# Substitutions in a minibinder against a YbbR-like protein

The target was a YbbR-like protein from Desulfobacterales.

Target sequence: MLQGNLQKFADIRPKRIILRGSPGQTIKAQVEITPRIKYPFKIISAMATQRKYIKFSIADAKKSNSGSYVLTVENLKKEIGRYNDVIYLKTDSKLRPAIPIYVIGNILSIPSNREK

Starting binder: DDDEYDGMSKEDFIRLLRRLRRRARRRLRKLRREGKGNSKAYKAVLAFYRRVRRLLREAPSYSKRQVRIGRDRIMAHYFASDHLDGLYEDDDDD

Computed backbone of the complex, before any changes:
């Protein structure tokens, strides 16, 4: 049961990425991934399973001295709608080679009568 | 972890598995053409291919929880093997 013990391996804040906004806006969100001291690991790469409505990047959290990573995800959906994706982080851990990061996109209409 | 949330539908899971099966089958054929049918690489890809096929047989009957667990397990298998590197991401340039 790999998924059920994720908190033993990493602190993920917030638990998921929520991309909420309107078409035409730049919509980004971040999550910080911190390996637990008991189970150190490095993130090697990342991959999105749907590969349709998001782009992402991952970097070392330079401000953190705990070996943390920051995953930044940006919405690419141009139309109103809702979507889900899962970004899998590849690790060098034999115990948890893949860490899922859940993404929700919720692209909403711009309220009527809004100017420009 | 939070079982309430699922990032992938059953249909999306089956689509993922079909792509993995197609890519794995192609790599097996390439390795055979290269004379590598007894290699560690061939054995690793074959094991993954068989597991993907098994999941494809079972997935139509999966609950939401079973989809999440199966997805996480197949992706863990995928990342644990260096012989599978690039299998999902690469275009059909093989």
């Amino acid at each position: 049961m790999l998924q059920g013990n994720l908190q033993k391996f990493a602190d993920i804040r917030p638990k998921r990425i929520i991309l909420r906004g309107s078409p035409g806006q730049t919509i980004k969100a971040q999550v910080e991934i911190t390996p637990r001291i008991k189970y150190p690991f490095k993130i090697i790469s990342a991959m999105a399973t749907q590969r349709k409505y998001i782009k992402f990047s991952i970097a070392d959290a330079k401000k953190s001295n705990s070996g943390s990573y920051v995953l930044t995800v940006e919405n690419l959906k141009k139309e109103i709608g809702r979507y889900n994706d899962v970004i899998y982080l590849k690790t060098d851990s034999k115990l948890r080679p893949a860490i899922p990061i859940y993404v929700i996109g919720n692209i909403l209409s711009i309220p009527s009568n809004r100017e420009k | 972890d939070d079982d309430e949330y699922d990032g992938m539908s059953k249909e999306d899971f089956i689509r993922l598995l079909r792509r993995l099966r197609r890519r794995a089958r192609r790599r097996l054929r390439k390795l055979r053409r290269e004379g590598k049918g007894n290699s560690k690489a061939y054995k690793a890809v074959l094991a993954f291919y068989r597991r993907v096929r098994r999941l494809l047989r079972e997935a139509p009957s999966y609950s939401k929880r079973q989809v999440r667990i199966g997805r996480d397990r197949i992706m863990a298998h995928y990342f644990a093997s260096d012989h599978l590197d690039g299998l999902y991401e690469d275009d059909d340039d093989d």

All structures and effects on binding were estimated by modeling, and none was tested experimentally.

## Round 1: M75K/F79Y

Here we examined M75K/F79Y, and predicted binding was greatly diminished. On the binder's third helix, Met75 and Phe79 had covered the target's Met47 and Tyr88, with Phe79 also reaching Leu89, Lys90, Pro97 and Ala98. The variant could not be placed reliably, perhaps because a charge and a hydroxyl suited this largely nonpolar patch poorly. The starting design remained the baseline.

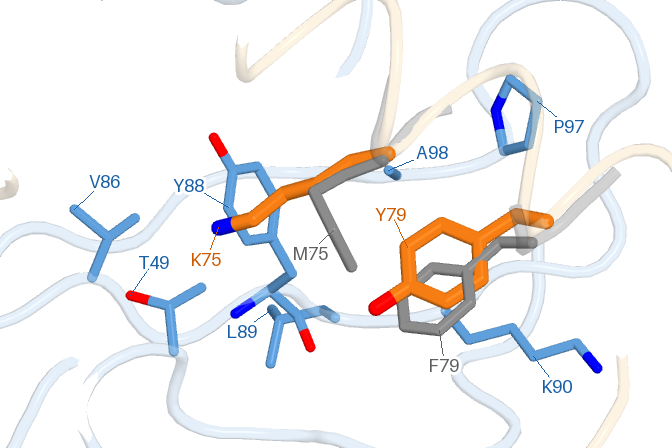
M75K/F79Y laid onto the earlier pose near the target's Tyr88, Lys90 and Pro97, with old side chains gray, new ones orange and target residues blue. Dashes in these pictures mark polar contacts in a single prediction; only those that persist from model to model count as bonds in the text.

## Round 2: D72S/E89K

We tried D72S/E89K; binding dropped sharply, per the model. The binder's Asp72, on the third helix, had hydrogen-bonded to the target's Tyr88, while its loop residue Glu89 grazed the target's Met47 and Arg51. No dependable complex emerged. Serine may have fallen short, or lysine may have repelled Arg51.

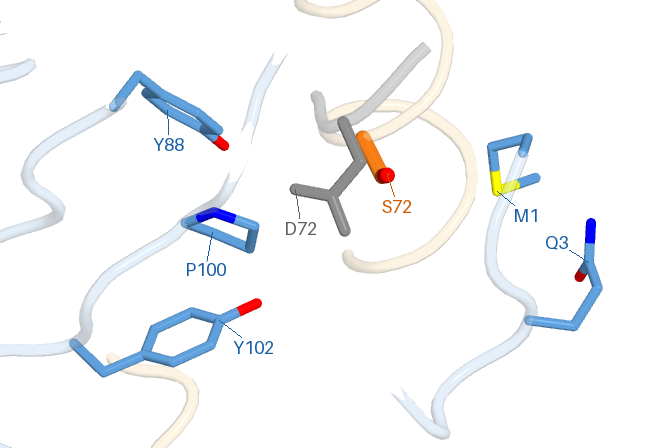
D72S with the target's Tyr88, Pro100 and Tyr102.

## Round 3: Y5Q/R71K

What Y5Q/R71K did, basically, was reduce predicted binding severely. The binder's loop residue Tyr5 had rested on the target's Ile104, and its third-helix Arg71 had lain against the target's Val86 and hydrogen-bonded to Tyr88 and Tyr102. Glutamine lacks the ring, and lysine has less hydrogen-bonding reach than arginine. Either might explain why the model found no convincing arrangement.

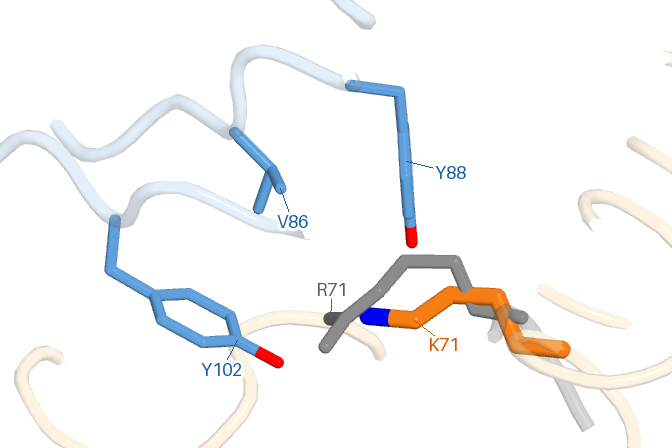
R71K with the target's Val86, Tyr88 and Tyr102.

## Round 4: F79V/E89L

F79V/E89L probably impaired binding badly, and the computed placement was unreliable. Valine seemed too small to span the target's surface from Met47 to Ala98 as the binder's Phe79 had, although removing the binder's charge near the target's Arg51 could also have contributed.

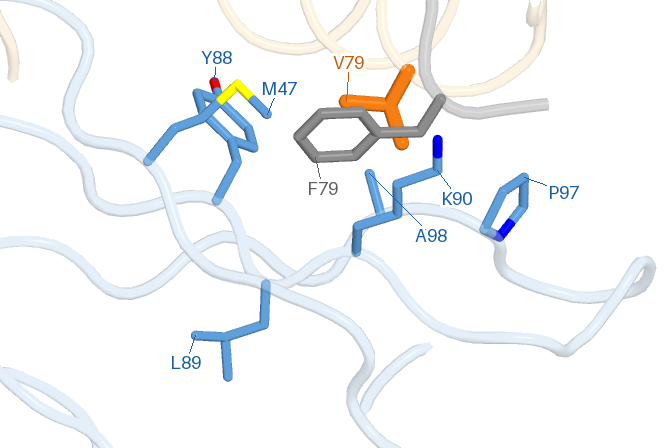
F79V with the target's Met47, Tyr88, Lys90 and Pro97.

## Round 5: A76V

A76V left the binder about as potent as the baseline in the prediction. Like alanine, this third-helix valine only brushed the target's Pro97 and Ala98. Small gains elsewhere, including the binder's Tyr78 meeting the target's Met47, came with the loss of its Ala80 contact with the target's Pro97. The substitution was not kept.

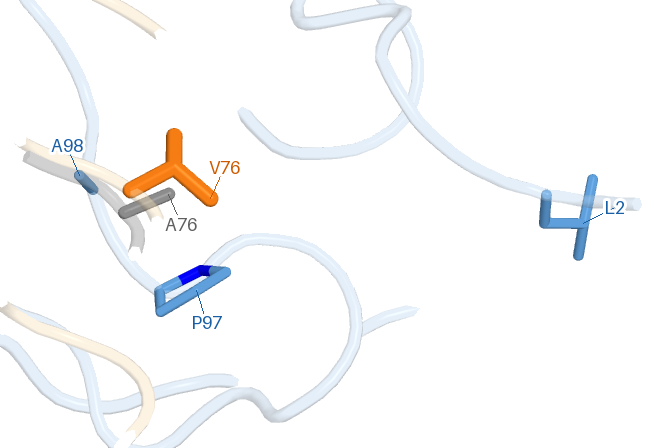
A76V with the target's Leu2, Pro97 and Ala98.

## Round 6: D1E/R71K

For mutant D1E/R71K, predicted binding was greatly diminished, with no trustworthy docking. The binder's terminal Asp1 had made no lasting contact, and glutamate preserved its charge. Suspicion therefore fell on Lys71, which presumably could not reproduce arginine's bonds to the target's Tyr88 and Tyr102.

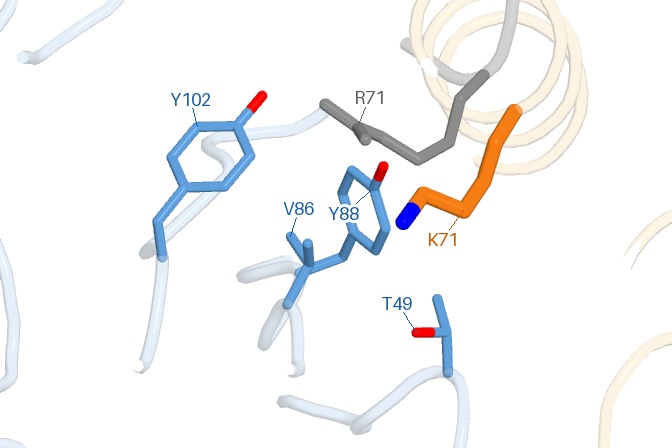
R71K with the target's Thr49, Val86, Tyr88 and Tyr102.

## Round 7: Y5E/R71K

Here we examined Y5E/R71K, which lowered predicted binding. A charged glutamate replaced the binder's ring beside the target's Ile104, and the binding geometry was again uncertain. Lys71 had now accompanied repeated losses, though never on its own.

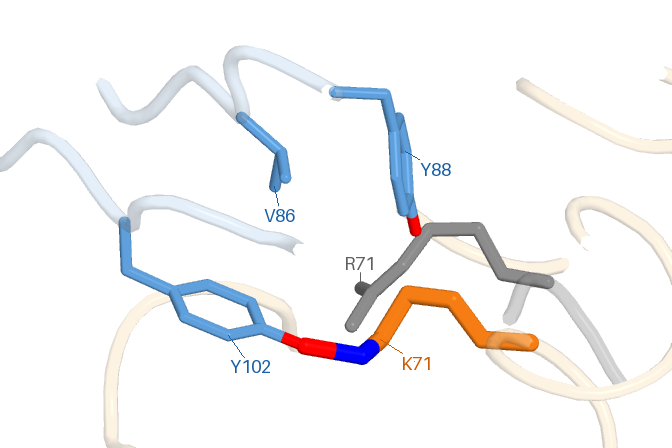
R71K with the target's Val86, Tyr88 and Tyr102.

## Round 8: G7Y

We tried G7Y; binding rose, per the model. Gly7, in the binder's opening loop, had only skimmed the target's Asn84, Val86 and Tyr102. Tyrosine lay against the target's Tyr102 and Ile104 and hydrogen-bonded to Arg16, while the backbone of the binder's Asp6 bonded to the target's Asn84. A ring with a polar tip apparently suited this mixed surface, and G7Y became the baseline.

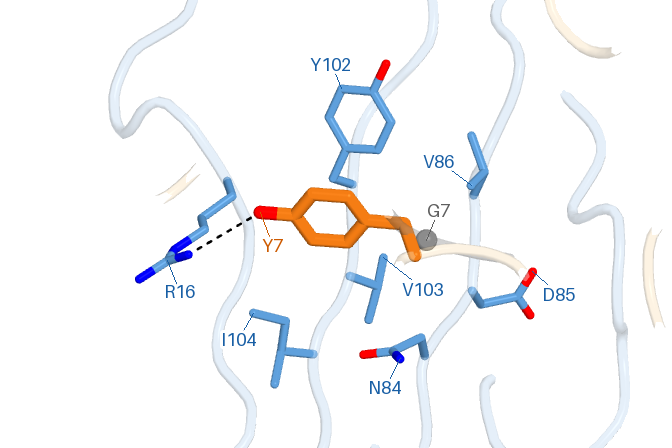
G7Y with the target's Arg16, Asn84, Tyr102 and Ile104.

## Round 9: Y5F/I69R

What Y5F/I69R did was leave predicted binding about where it was. The binder's Phe5 still met the target's Ile104 and added Arg82, suggesting that this position could spare its hydroxyl. Binder position 69, on the third helix, had no persistent contact with either side chain. Neither substitution was retained.

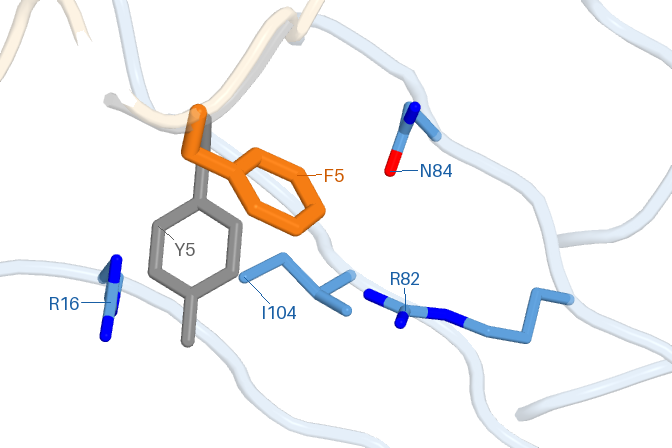
Y5F with the target's Arg16, Arg82 and Ile104.

## Round 10: D72H/E89D

D72H/E89D probably impaired binding. The binder's His72 kept the hydrogen bond to the target's Tyr88 and added packing there and at Pro100, while its Asp89 remained marginal. But the binder shifted, losing its Asp2 salt bridge to the target's Arg16 and its Asp6 bond to the target's Asn84. Those losses may have outweighed the gains, and the baseline stood.

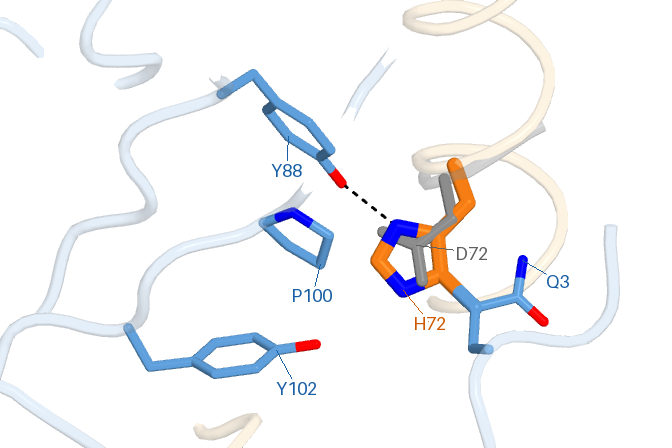
D72H with the target's Tyr88, Pro100 and Tyr102.

## Round 11: A80L

Relative to the baseline, A80L may have left the binder about equally potent in the model. Late in the third helix, leucine kept alanine's contact with the target's Pro97 and also reached Lys94. The extra bulk fitted without evident benefit and was not carried forward.

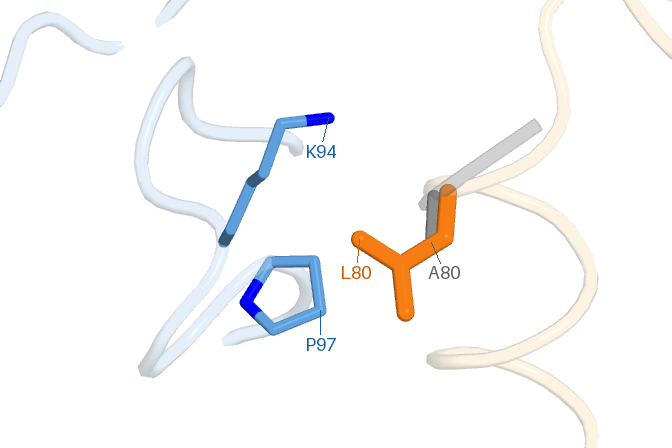
A80L with the target's Lys94 and Pro97.

## Round 12: D72Q

For mutant D72Q, predicted binding was diminished. The binder's Gln72 gave up the hydrogen bond to the target's Tyr88 and merely grazed Met1 and Gln3. The binder moved, and its opening loop lost its bonds to the target's Arg16 and Asn84. Being polar was apparently not enough at this position.

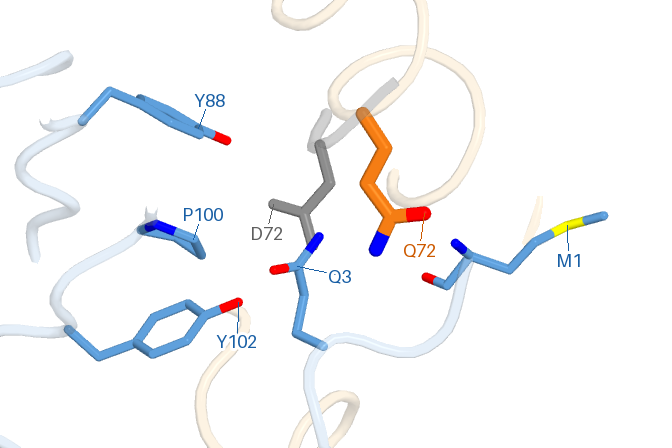
D72Q with the target's Met1, Gln3 and Tyr88.

## Round 13: A76D/Y88N

Here we examined A76D/Y88N, and predicted binding was weakened. The binder's own Tyr88, in its closing loop, had leaned on the target's Met47 and Arg51 and hydrogen-bonded to the Thr49 backbone. The shorter asparagine held none of these, while the binder's Asp76 brought charge near the target's nonpolar Pro97 and Ala98. Either could have prompted the accompanying shift, which broke the bonds to the target's Arg16.

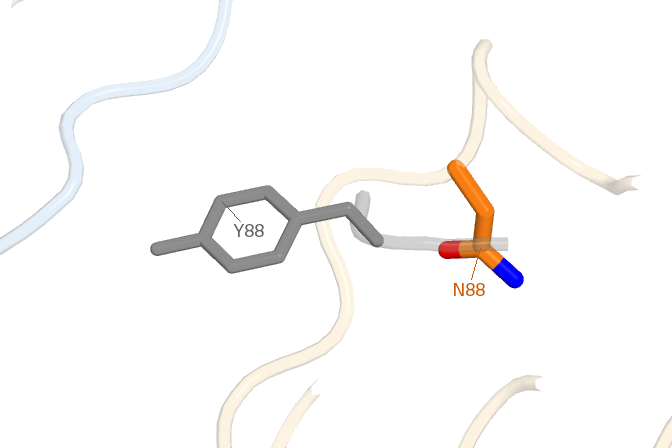
Y88N with the old binder laid onto the new pose and no target residue close enough to draw.

## Round 14: M75V/F79Q

We tried M75V/F79Q; binding dropped steeply, per the model, and no credible complex formed. Valine shortened one binder side chain and glutamine made the other polar, probably leaving the target's Met47 and Tyr88 poorly covered.

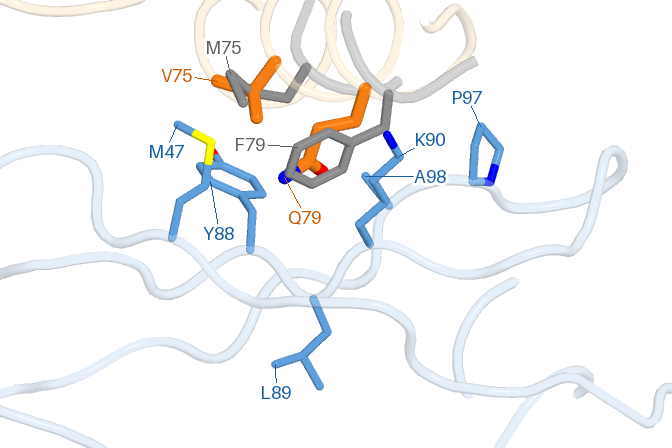
M75V/F79Q with the target's Met47, Tyr88, Lys90 and Pro97.

## Round 15: Y5E/R15Q

What Y5E/R15Q did was cut predicted binding drastically. The binder's Glu5 abandoned the target's Ile104, and its first-helix Gln15 lost arginine's faint contact with the target's Gln50. The salt bridge to the target's Arg16 also disappeared. Losing the ring was a plausible cause, though it was not isolated.

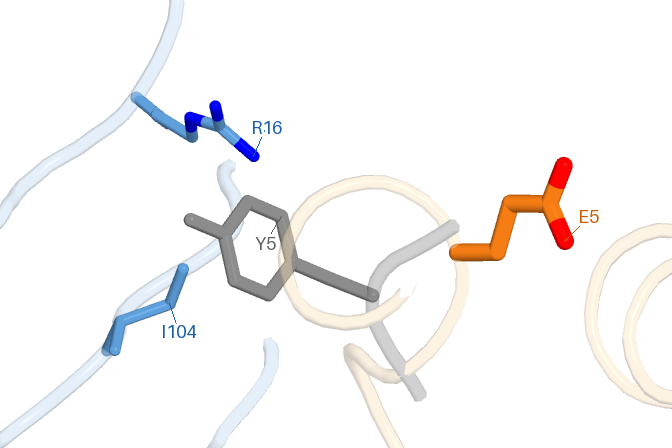
Y5E with the target's Arg16 and Ile104.

## Round 16: Y78W

Y78W probably impaired binding. Yet tryptophan, on the binder's third helix, sat more fully against the target's Met47 than tyrosine had. The contacts did not explain this predicted loss.

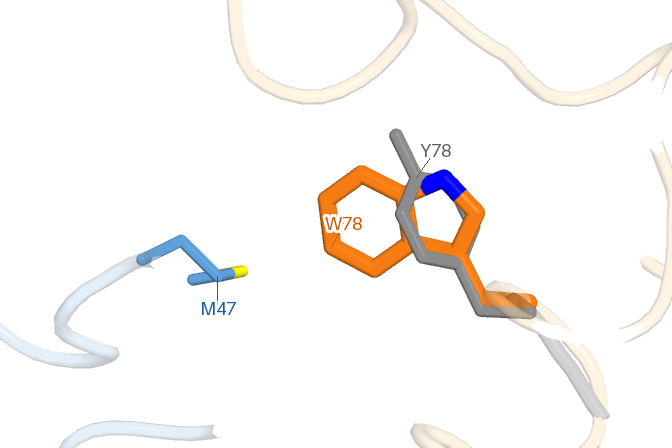
Y78W with the target's Met47.

## Round 17: Y7F

Y7F may have rendered the binder less potent than the baseline, according to the model. Phenylalanine still covered the target's Tyr102 and Ile104 but could not hydrogen-bond to Arg16, and the binder's Asp2 and Asp6 also lost their bonds. The hydroxyl appeared to help secure this loop, so Tyr7 stayed.

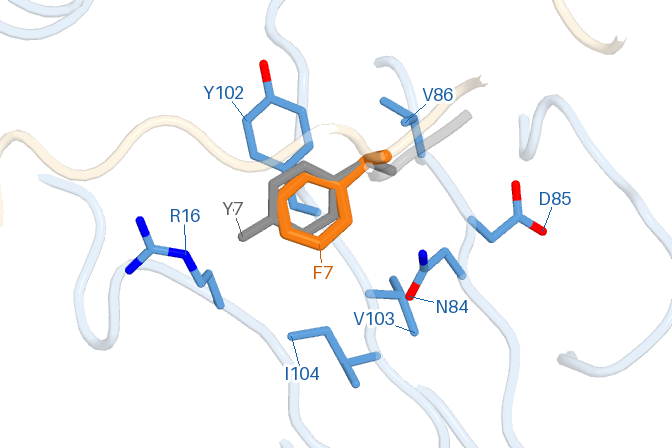
Y7F with the target's Arg16, Tyr102 and Ile104.

## Round 18: R71L/D72H

For mutant R71L/D72H, predicted binding was greatly enhanced. The binder's Leu71 surrendered arginine's hydrogen bond and only skimmed the target's Tyr88. Its His72, however, hydrogen-bonded to the target's Tyr88 and Tyr102 and nestled against both rings and Pro100.

The binder shifted, trading several opening-loop contacts for Tyr7 against the target's Arg16 and Met8 against the target's Asn84 and Tyr102. Since His72 had accompanied a loss in round 10, removing the long arginine may have let it settle, but neither substitution was tested alone. Both joined G7Y in the baseline.

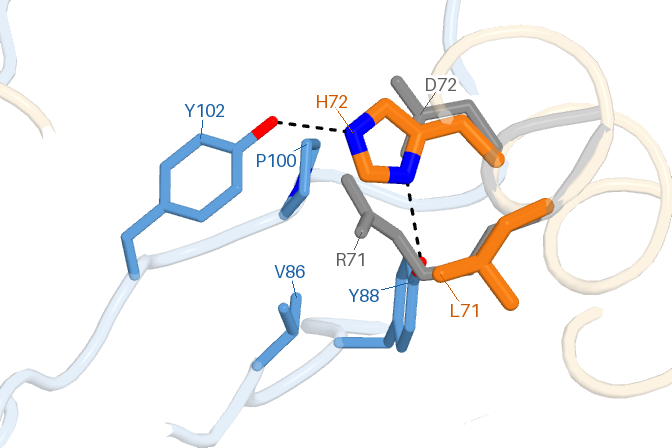
R71L/D72H with the target's Val86, Tyr88, Pro100 and Tyr102.

## Round 19: K10P/E89D

Here we examined K10P/E89D, and predicted binding was greatly diminished. Binder position 10 stayed clear of the target, and Asp89 just brushed the target's Met47 and Arg51. The binder moved, undoing the new Tyr7 and Met8 contacts. Proline may have disturbed the first helix, although Asp89 had also featured in an earlier loss. Both were discarded.

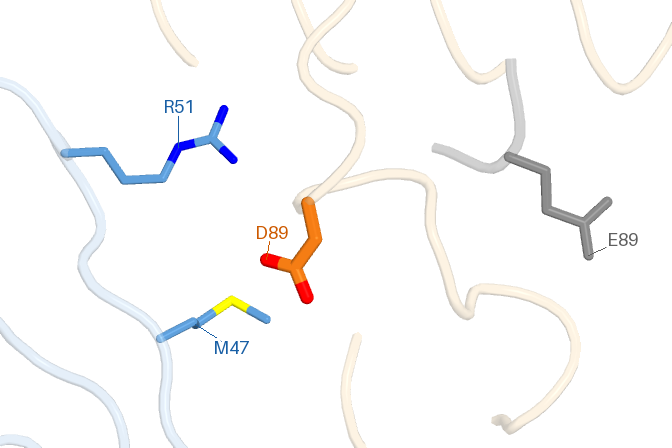
E89D near the target's Met47 and Arg51, with the old binder laid onto the new pose.

## What the predictions favored

The best design carried G7Y/R71L/D72H. It had a confidently modeled interface and was predicted to bind far better than the start.

Final binder: DDDEYDYMSKEDFIRLLRRLRRRARRRLRKLRREGKGNSKAYKAVLAFYRRVRRLLREAPSYSKRQVRIGLHRIMAHYFASDHLDGLYEDDDDD

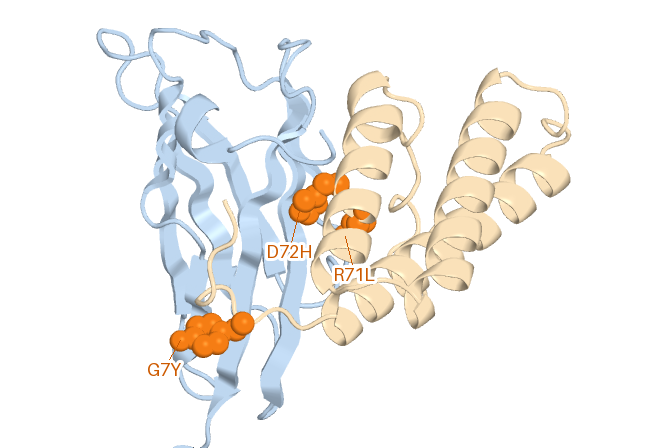
The final complex, with the target pale blue, the binder pale orange and the changed side chains as orange spheres.

The predictions favored large nonpolar side chains, the binder's Met75 and Phe79, over the target's Met47 and Tyr88. Beside them, they favored histidine at binder position 72, paired with Leu71, to bond to the target's Tyr88 and Tyr102. On one flank, they favored tyrosine at binder position 7, near the target's Arg16 and Ile104, and an aromatic ring at position 5. On the other, the binder's Tyr88 held the target's Met47, Thr49 and Arg51.

In the final model, the binder's Leu16, Arg19 and Leu20 also engaged the target's Thr49–Gln50 loop, and its Asp82 and Asp91 formed salt bridges with the target's Lys90 and Arg51, respectively. None of those binder positions was varied.

Extra bulk at binder positions 76 and 80 brought no predicted gain. The predictions argued against Phe7, Gln72 and Trp78 individually. With less certainty, because the substitutions came in pairs, they also disfavored Pro10, Lys71, Asn88, changes to Glu89, nonaromatic polar residues at position 5, and smaller or more polar replacements for the binder's Met75 and Phe79.